The target is Mediator of RNA polymerase II transcription subunit 31, in a version from leotiomycete fungi. Its binding site poses a mixed chemical problem. Aromatic and aliphatic side chains (F16, Y25, Y28, L29, I34, F40, Y43) offer greasy surface, but charged R9, E13 and E15 sit close by, and a flexible stretch, T4 to P7, runs along one side. A binder has to fill the greasy part without stranding the charges.

Target sequence: MTTTTTPTRFELELEFVSMLASPTYLSYLASTKILQQPQFVAYLDYLQYWTRPPYVQYLVYPVATLHVLELLQREDFRKDILNPQVVSKLAEELLEGSKRRS

The starting binder is a three-helix minibinder. Helix 3 covers most of the site, while F25 and F28 on helix 1 and Y41 on helix 2 reach L12, T6 and P7.

Starting binder: SLSEEKKEKVKEIEKKIKEELKKAFLEFMNAKEKKEKEEKYKKYKKKAEEIVEEVKKVLGEEDKEEAEKLKILIRMASLKALFKQSSQ

Modelled complex:
């Protein structure tokens, strides 16, 4: 797919959005304070296009990914995940949704 | 936890990610000509692969948690460039 050409913006954003289903990744994002930057919040709003076909069809974990993406639109959620206990609780919810993969 | 020797090597890897890998990705994103973008992307990919190999040399299966954090850092090298450019 990307063997001889550069990745498209679509491919780069797919990689980023897919990582949102990872609690470890979310914990890292919270620790960097990037969620407090207005430009990043605007970028999250732009990424809402992943909720629609055909984009949603490319997500490995669409329910978990879109759930986190939607929650990140909320200011109270962005503040809440600075608390590691909140991230831990979210991780349990996301892990529960993925238990049936194996 | 990690030995002091492993901790120092991890710090070196983190520095490479923050300085070298991030710079290589920014050069790719800022390149305007197709050929130049391809060359800068190949350079970025090569650097990322080299860093992944360094992680494997320093951190074994007993250090999975630390290795996962470094892999996340590698993937985040592109993030700031992506969202800064989205406003253009």
């Amino acid at each position: 797919m990307t063997t001889t050409t550069t990745p498209t913006r679509f491919e780069l954003e797919l990689e980023f959005v897919s990582m949102l289903a990872s609690p470890t990744y979310l914990s890292y994002l919270a620790s960097t304070k990037i969620l407090q930057q207005p430009q990043f919040v605007a970028y999250l709003d732009y990424l809402q296009y992943w909720t629609r076909p055909p984009y949603v069809q490319y997500l490995v974990y669409p329910v978990a990914t879109l759930h986190v993406l939607e929650l990140l639109q909320r200011e109270d959620f962005r503040k809440d995940i600075l608390n590691p206990q909140v991230v831990s609780k979210l991780a349990e919810e996301l892990l529960e949704g993925s238990k049936r993969r194996s | 936890s990690l030995s002091e020797e492993k901790k120092e090597k991890v710090k070196e890897i983190e520095k490479k990610i923050k300085e070298e890998l991030k710079k290589a990705f920014l050069e790719f994103m800022n390149a305007k000509e197709k050929k130049e973008k391809e060359e800068k992307y190949k350079k970025y990919k090569k650097k990322a692969e080299e860093i992944v190999e360094e992680v494997k040399k320093v951190l074994g299966e007993e250090d999975k948690e630390e290795a996962e954090k470094l892999k996340i850092l590698i993937r985040m090298a592109s993030l700031k460039a992506l969202f800064k450019q989205s406003s253009q």

Structures and binding outcomes alike are computed, not measured, and may be mistaken.

The first mutant is I72F/S87F. On helix 3, I72 packs against target T24, Y25 and Y28; S87, in the C-terminal loop, only grazes Q39. The mutant is predicted to strengthen binding, and both mutations are carried forward. F72 now reaches M19, Y25, Y28 and L29, and F87 rests on Y43. Larger aromatic surfaces probably suit these greasy patches, though the binder also shifts its placement and the two effects can't be separated.

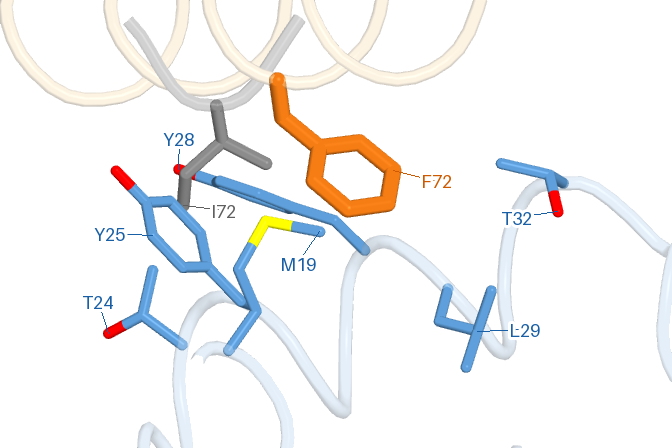
I72F beside target residues M19, Y25, Y28 and L29, with the old side chain in gray, the new one in orange and the target in blue. Only one of the repeated predictions is pictured each time, with dashes for its possible hydrogen bonds; only those that persist from model to model count as bonds in the text.

Next comes L79V, a single mutation on helix 3, where L79 packs on target L12 and F16. By the model, the mutant is more likely to bind, and V79 is kept. It touches F16 but not L12, while F87 gains A42. The smaller side chain may simply fit better here; the contacts alone don't settle it.

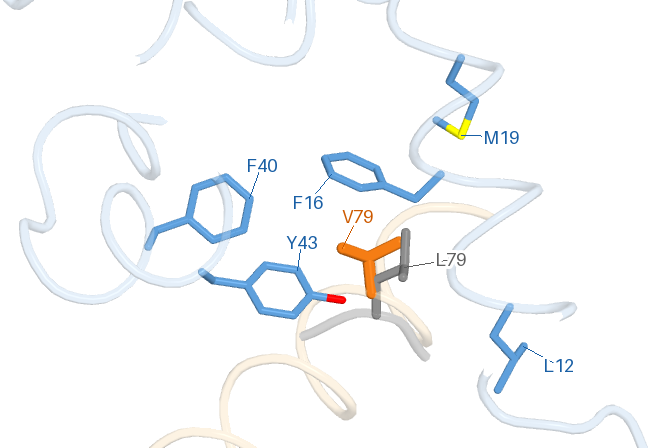
L79V near target residues L12, F16 and F40.

E65V/V79M changes helix 3 twice. E65 barely reaches target Y28, and V79 packs on F16. Predicted affinity is far lower, and the best design so far stands. The model finds no dependable placement for this mutant, so there are no new contacts to read. Losing a charge at 65 and adding bulk at 79 are both possible causes.

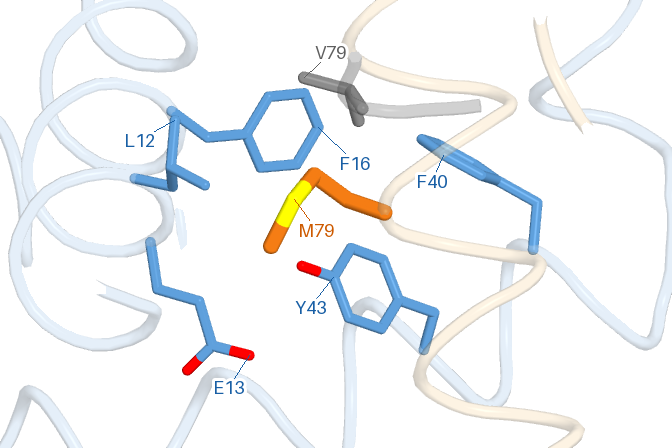
V79M near target residues L12, F16 and F40.

F72I/L82I/F87S follows. F72 covers target M19, Y25, Y28 and L29; L82 packs on R9 and L12; F87 lies on A42 and Y43. The mutant is expected to be a much weaker binder and is dropped. Its placement is too uncertain to interpret. Two aromatic surfaces disappear at once, which plausibly hurts, but L82I may share the blame.

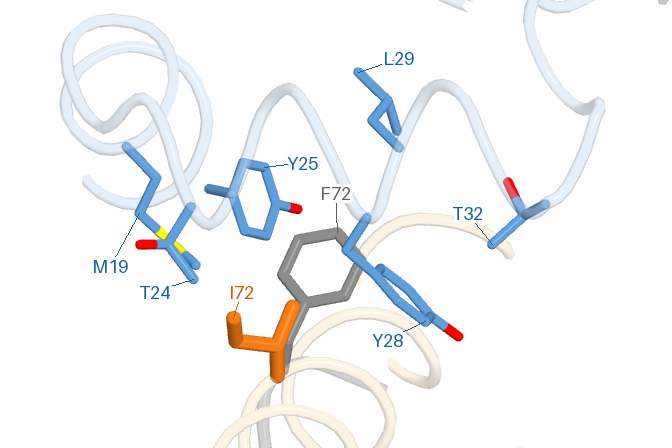
F72I among target residues M19, Y25, Y28 and L29.

In K69R/M76Y/L82F, all three positions are on helix 3. K69 packs along target Y28, M76 touches F16 and L29, and L82 touches R9 and L12. The model makes this mutant far less likely to bind, so the best design so far is unchanged. No reliable interface emerges. Two flexible aliphatic side chains become rigid aromatics, and crowding is a reasonable suspicion, not a demonstrated cause.

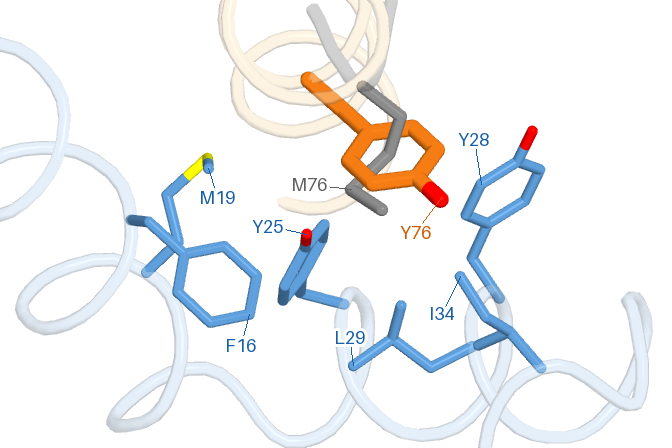
M76Y near target residues F16, L29 and I34.

K69W/F72L/L82Y returns to three contact positions: K69 on target Y28, F72 on M19, Y25, Y28 and L29, and L82 on R9 and L12. This combination is predicted to weaken binding severely and is not kept. Again the computed placement can't be trusted. F72L removes an aromatic ring while the other two mutations add bulk, and nothing here isolates one of them.

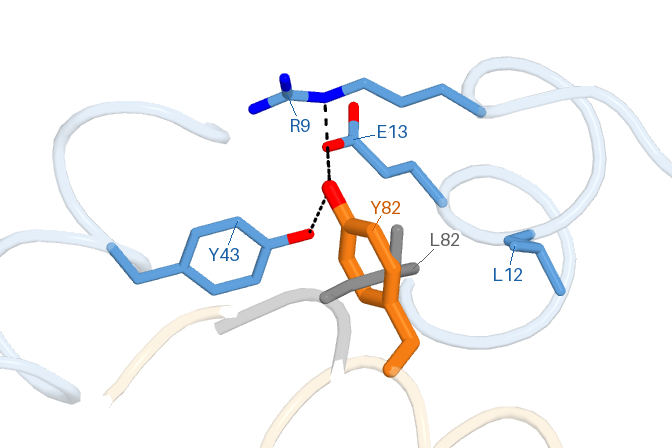
L82Y near target residues R9, L12, E13 and Y43.

M76K/F83Y puts polar groups into the greasy part of helix 3. M76 packs on target F16 and L29, F83 on Q39, F40 and Y43. Predicted affinity drops greatly, and the mutant is set aside without a usable placement. A charge at 76 among nonpolar neighbors is a likely problem; the added hydroxyl at 83 could be another.

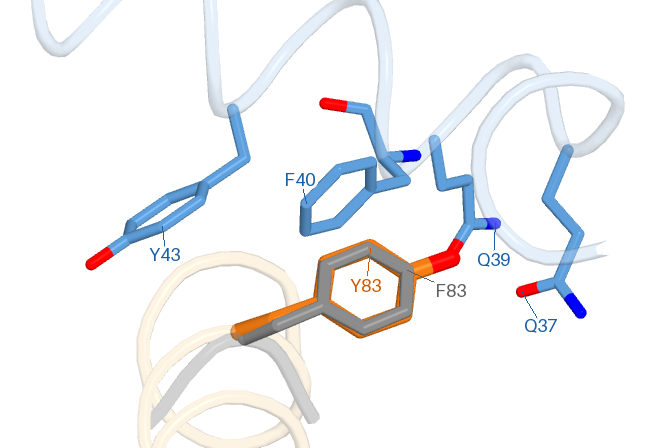
F83Y near target residues Q39, F40 and Y43.

K84Q tests a helix 3 residue with no steady target contact. Binding is predicted to stay about the same, and K84 remains in the best design so far. Q84 makes no steady contact either, which fits a position that faces away from the interface.

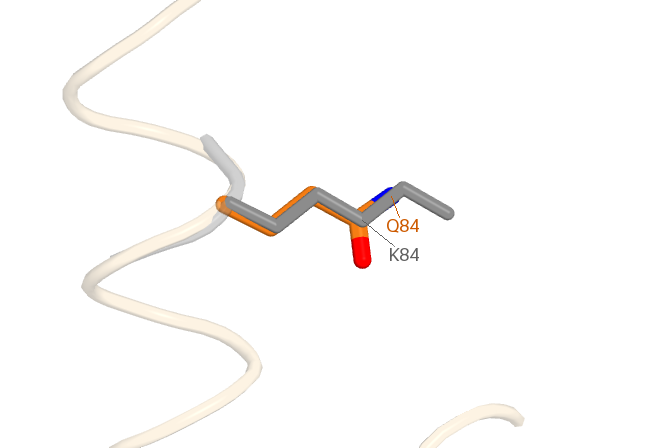
K84Q, with no target residue close enough to be drawn.

A48E/R75K/S78R adds or swaps charges. A48, on helix 2, has no steady target contact. On helix 3, R75 forms a salt bridge with target E15, packs on M19 and hydrogen-bonds to Y25, while S78 barely meets L12. The mutant is expected to be a stronger binder, and all three mutations are carried forward. K75 keeps the salt bridge, and R78 adds its own to E15. That extra opposite-charge pairing is a likely help, though E68 also gains a hydrogen bond to Y25 and the mutations aren't tested separately.

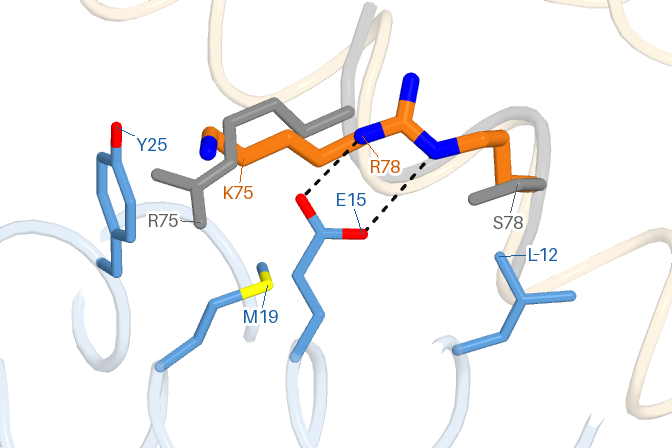
R75K and S78R near target residues L12, E15, M19 and Y25.

F28L/K84Q pairs a helix 1 contact residue with the outward-facing K84. F28 packs on target T6 and P7. By the model, this mutant is less likely to bind, and F28 stays. L28 keeps T6 but loses P7, although F25 picks P7 up. Since K84Q alone made no difference in an earlier background, suspicion falls on F28L: leucine offers less surface than phenylalanine.

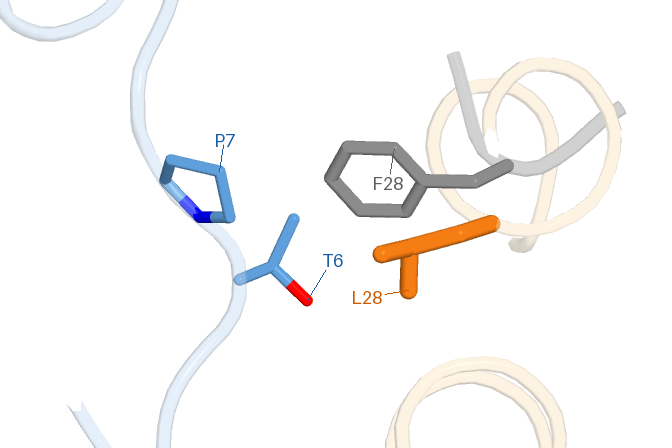
F28L beside target residues T6 and P7.

K37R keeps the positive charge on helix 2, where K37 only brushes target T6. Predicted affinity is essentially unchanged, so K37 stays. R37 brushes T6 in the same way, consistent with a conservative swap at the margin.

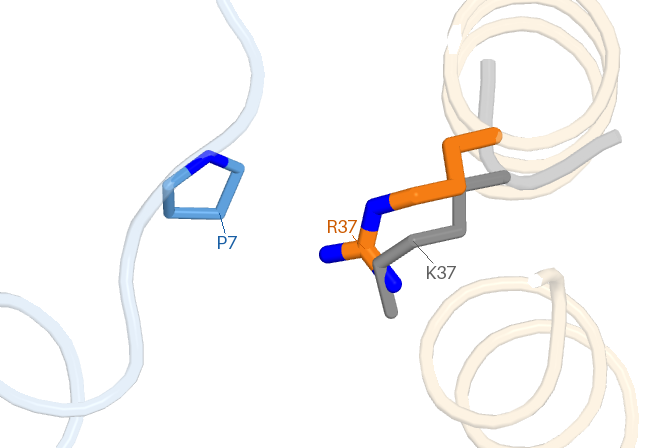
K37R near target residue P7.

E68D/K71E/F72Q alters one face of helix 3. E68 packs on and hydrogen-bonds to target Y25, K71 barely meets Y25, and F72 covers M19, Y25, Y28, L29 and T32. The mutant is predicted to bind far more weakly and is rejected. None of the three new residues holds a steady contact, and K75 loses its salt bridge with E15. Replacing the F72 ring with a polar side chain probably costs greasy contact, but the other mutations may contribute.

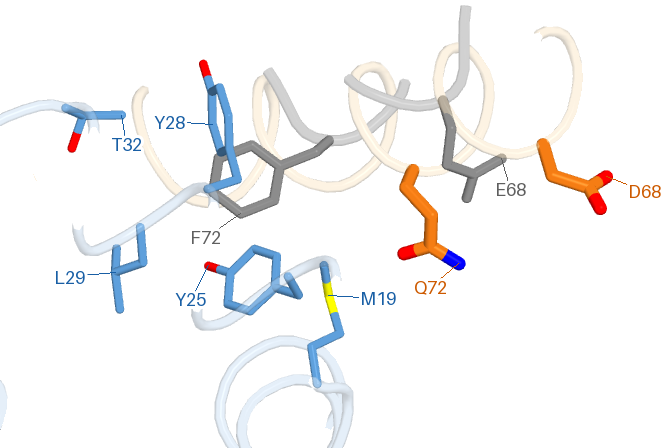
E68D and F72Q near target residues M19, Y25, Y28, L29 and T32.

F72I/V79L/F87S restores the starting residues at three positions. F72 has the broad contacts just described, V79 packs on target F16 and F40, and F87 on A42 and Y43. The restored mutant is expected to be a weaker binder, and the best design so far holds. I72 touches only T24, Y25 and Y28, L79 keeps its contacts, and S87 has none that are steady. Lost aromatic surface is the likeliest common thread, with no single mutation isolated.

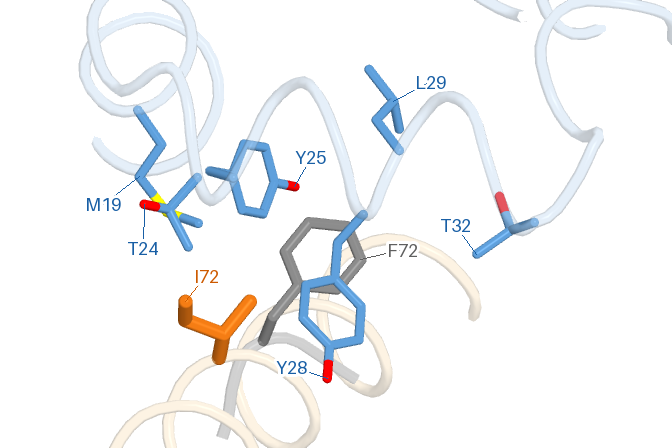
F72I among target residues M19, T24, Y25, Y28 and L29.

F72Y/K75Q retains a ring at 72 but removes the charge at 75. Before the change, F72 packs on target M19, Y25, Y28, L29 and T32, while K75 pairs with E15 and packs on M19 and Y25. The model sees no real difference in binding, so neither mutation is adopted. Y72 still packs on M19, Y25 and Y28 and hydrogen-bonds to T24; Q75 hydrogen-bonds to Y25 but has no salt bridge. Gains and losses may roughly cancel.

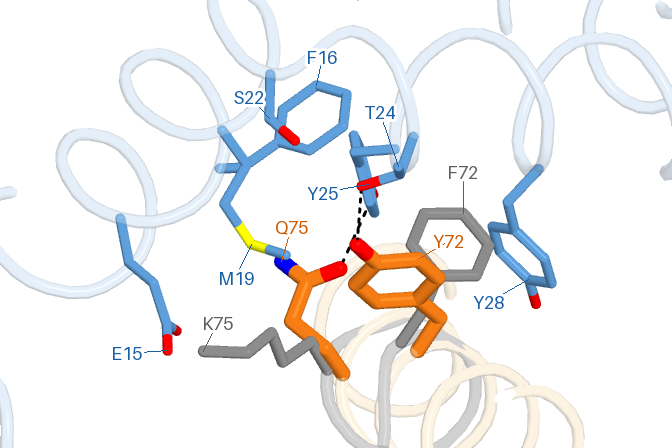
F72Y and K75Q near target residues E15, M19, T24, Y25 and Y28.

Y41I/E65V/R78N spans helices 2 and 3. Y41 packs on target T5, T6 and P7, E65 hydrogen-bonds to Y28 through its backbone, and R78 pairs with E15. Predicted affinity is much lower, and the mutant is discarded. I41 reaches only P7, and N78 merely brushes L12, but V65 preserves the backbone bond. Lost aromatic surface at 41 and lost charge at 78 are both plausible causes.

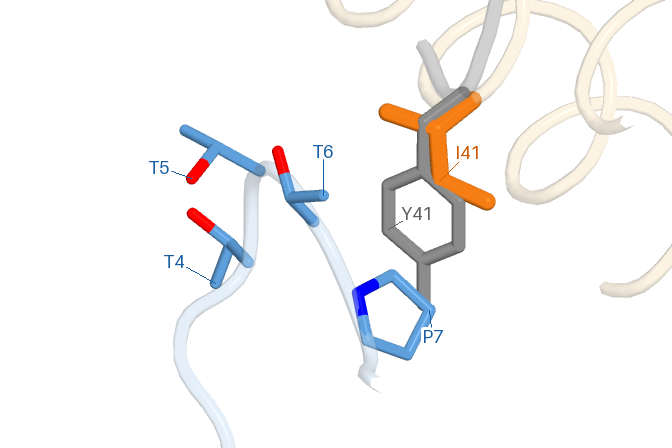
Y41I near target residues T5, T6 and P7.

M29L/K45R/S86P includes two residues without steady target contacts, M29 on helix 1 and K45 on helix 2. The third, S86 in the loop, hydrogen-bonds to target R9 and packs on Y43. The mutant is predicted to strengthen binding, and all three mutations are kept. This is surprising from the contacts: P86 barely meets R9, and K75 loses its salt bridge. F83 does gain I34, and F87 gains Y46. Proline may stiffen the loop, but that remains a guess.

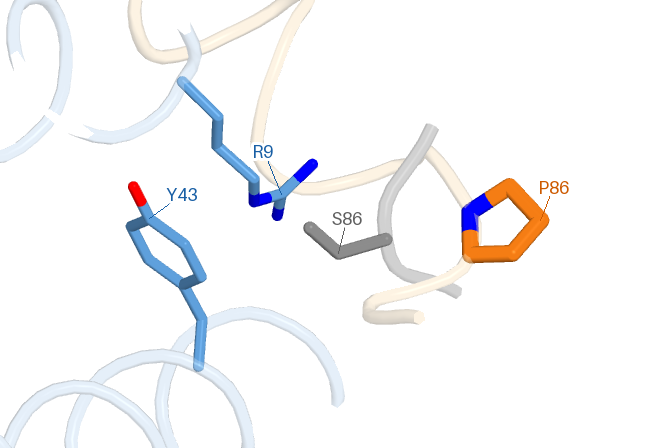
S86P near target residues R9 and Y43.

K71A/L82W/F87V changes helix 3 and the loop. K71 barely meets target Y25, L82 packs on R9 and L12, and F87 on Y43 and Y46. By the model, the mutant is less likely to bind, and it is not adopted. W82 gains E13 and a hydrogen bond to Y43, yet V87 keeps only Y46 and E68 loses its hydrogen bond to Y25. New contacts at 82 evidently don't compensate for the whole set of changes.

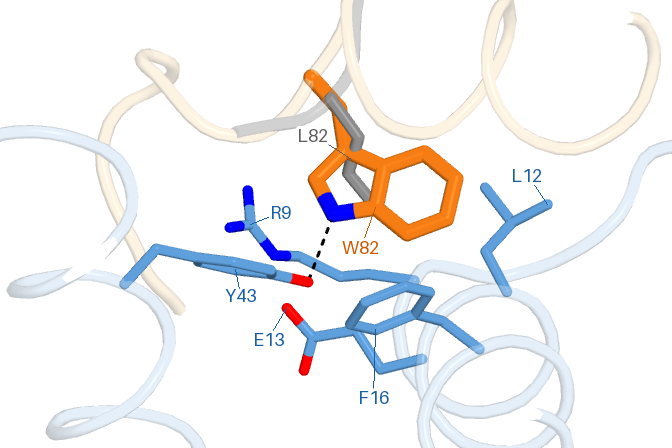
L82W near target residues R9, L12, E13 and Y43.

The overall best is therefore the M29L/K45R/S86P mutant, which also carries A48E, I72F, R75K, S78R, L79V and S87F. It is predicted to bind far more strongly than the starting binder.

Final binder: SLSEEKKEKVKEIEKKIKEELKKAFLEFLNAKEKKEKEEKYKKYRKKEEEIVEEVKKVLGEEDKEEAEKLKFLIKMARVKALFKQPFQ

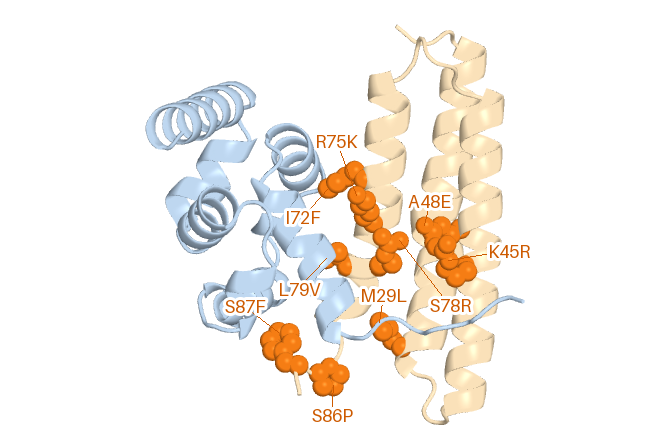
The whole final complex, with the target in pale blue, the binder in pale orange and the side chains that differ from the start as orange spheres.

What this target wants, as far as the predictions favor anything, is a helix 3 that is greasy at its center and charged at its edge. Position 72 favors an aromatic ring over M19, Y25 and Y28: phenylalanine serves well and tyrosine appears tolerable, while isoleucine, leucine and glutamine all occur in weaker mutants. Position 79 favors compact valine over leucine. Leucine at 82, methionine at 76 and phenylalanine at 83 are the safer choices, since every replacement tried there belongs to a losing combination, though none is tested alone.

Near E15, a positive side chain at 78 looks useful; at 75, lysine works, but its charge may be dispensable. At the T6 and P7 edge, F28 is favored over leucine, and Y41 is worth keeping, with less certainty. In the loop, F87 over Y43 is favored over serine or valine, again from combined mutations, and P86 comes with a gain that the contacts don't explain. The main things to avoid are polar replacements in the greasy center, loss of the aromatic surfaces, and the assumption that a bulkier side chain or an extra contact must improve binding.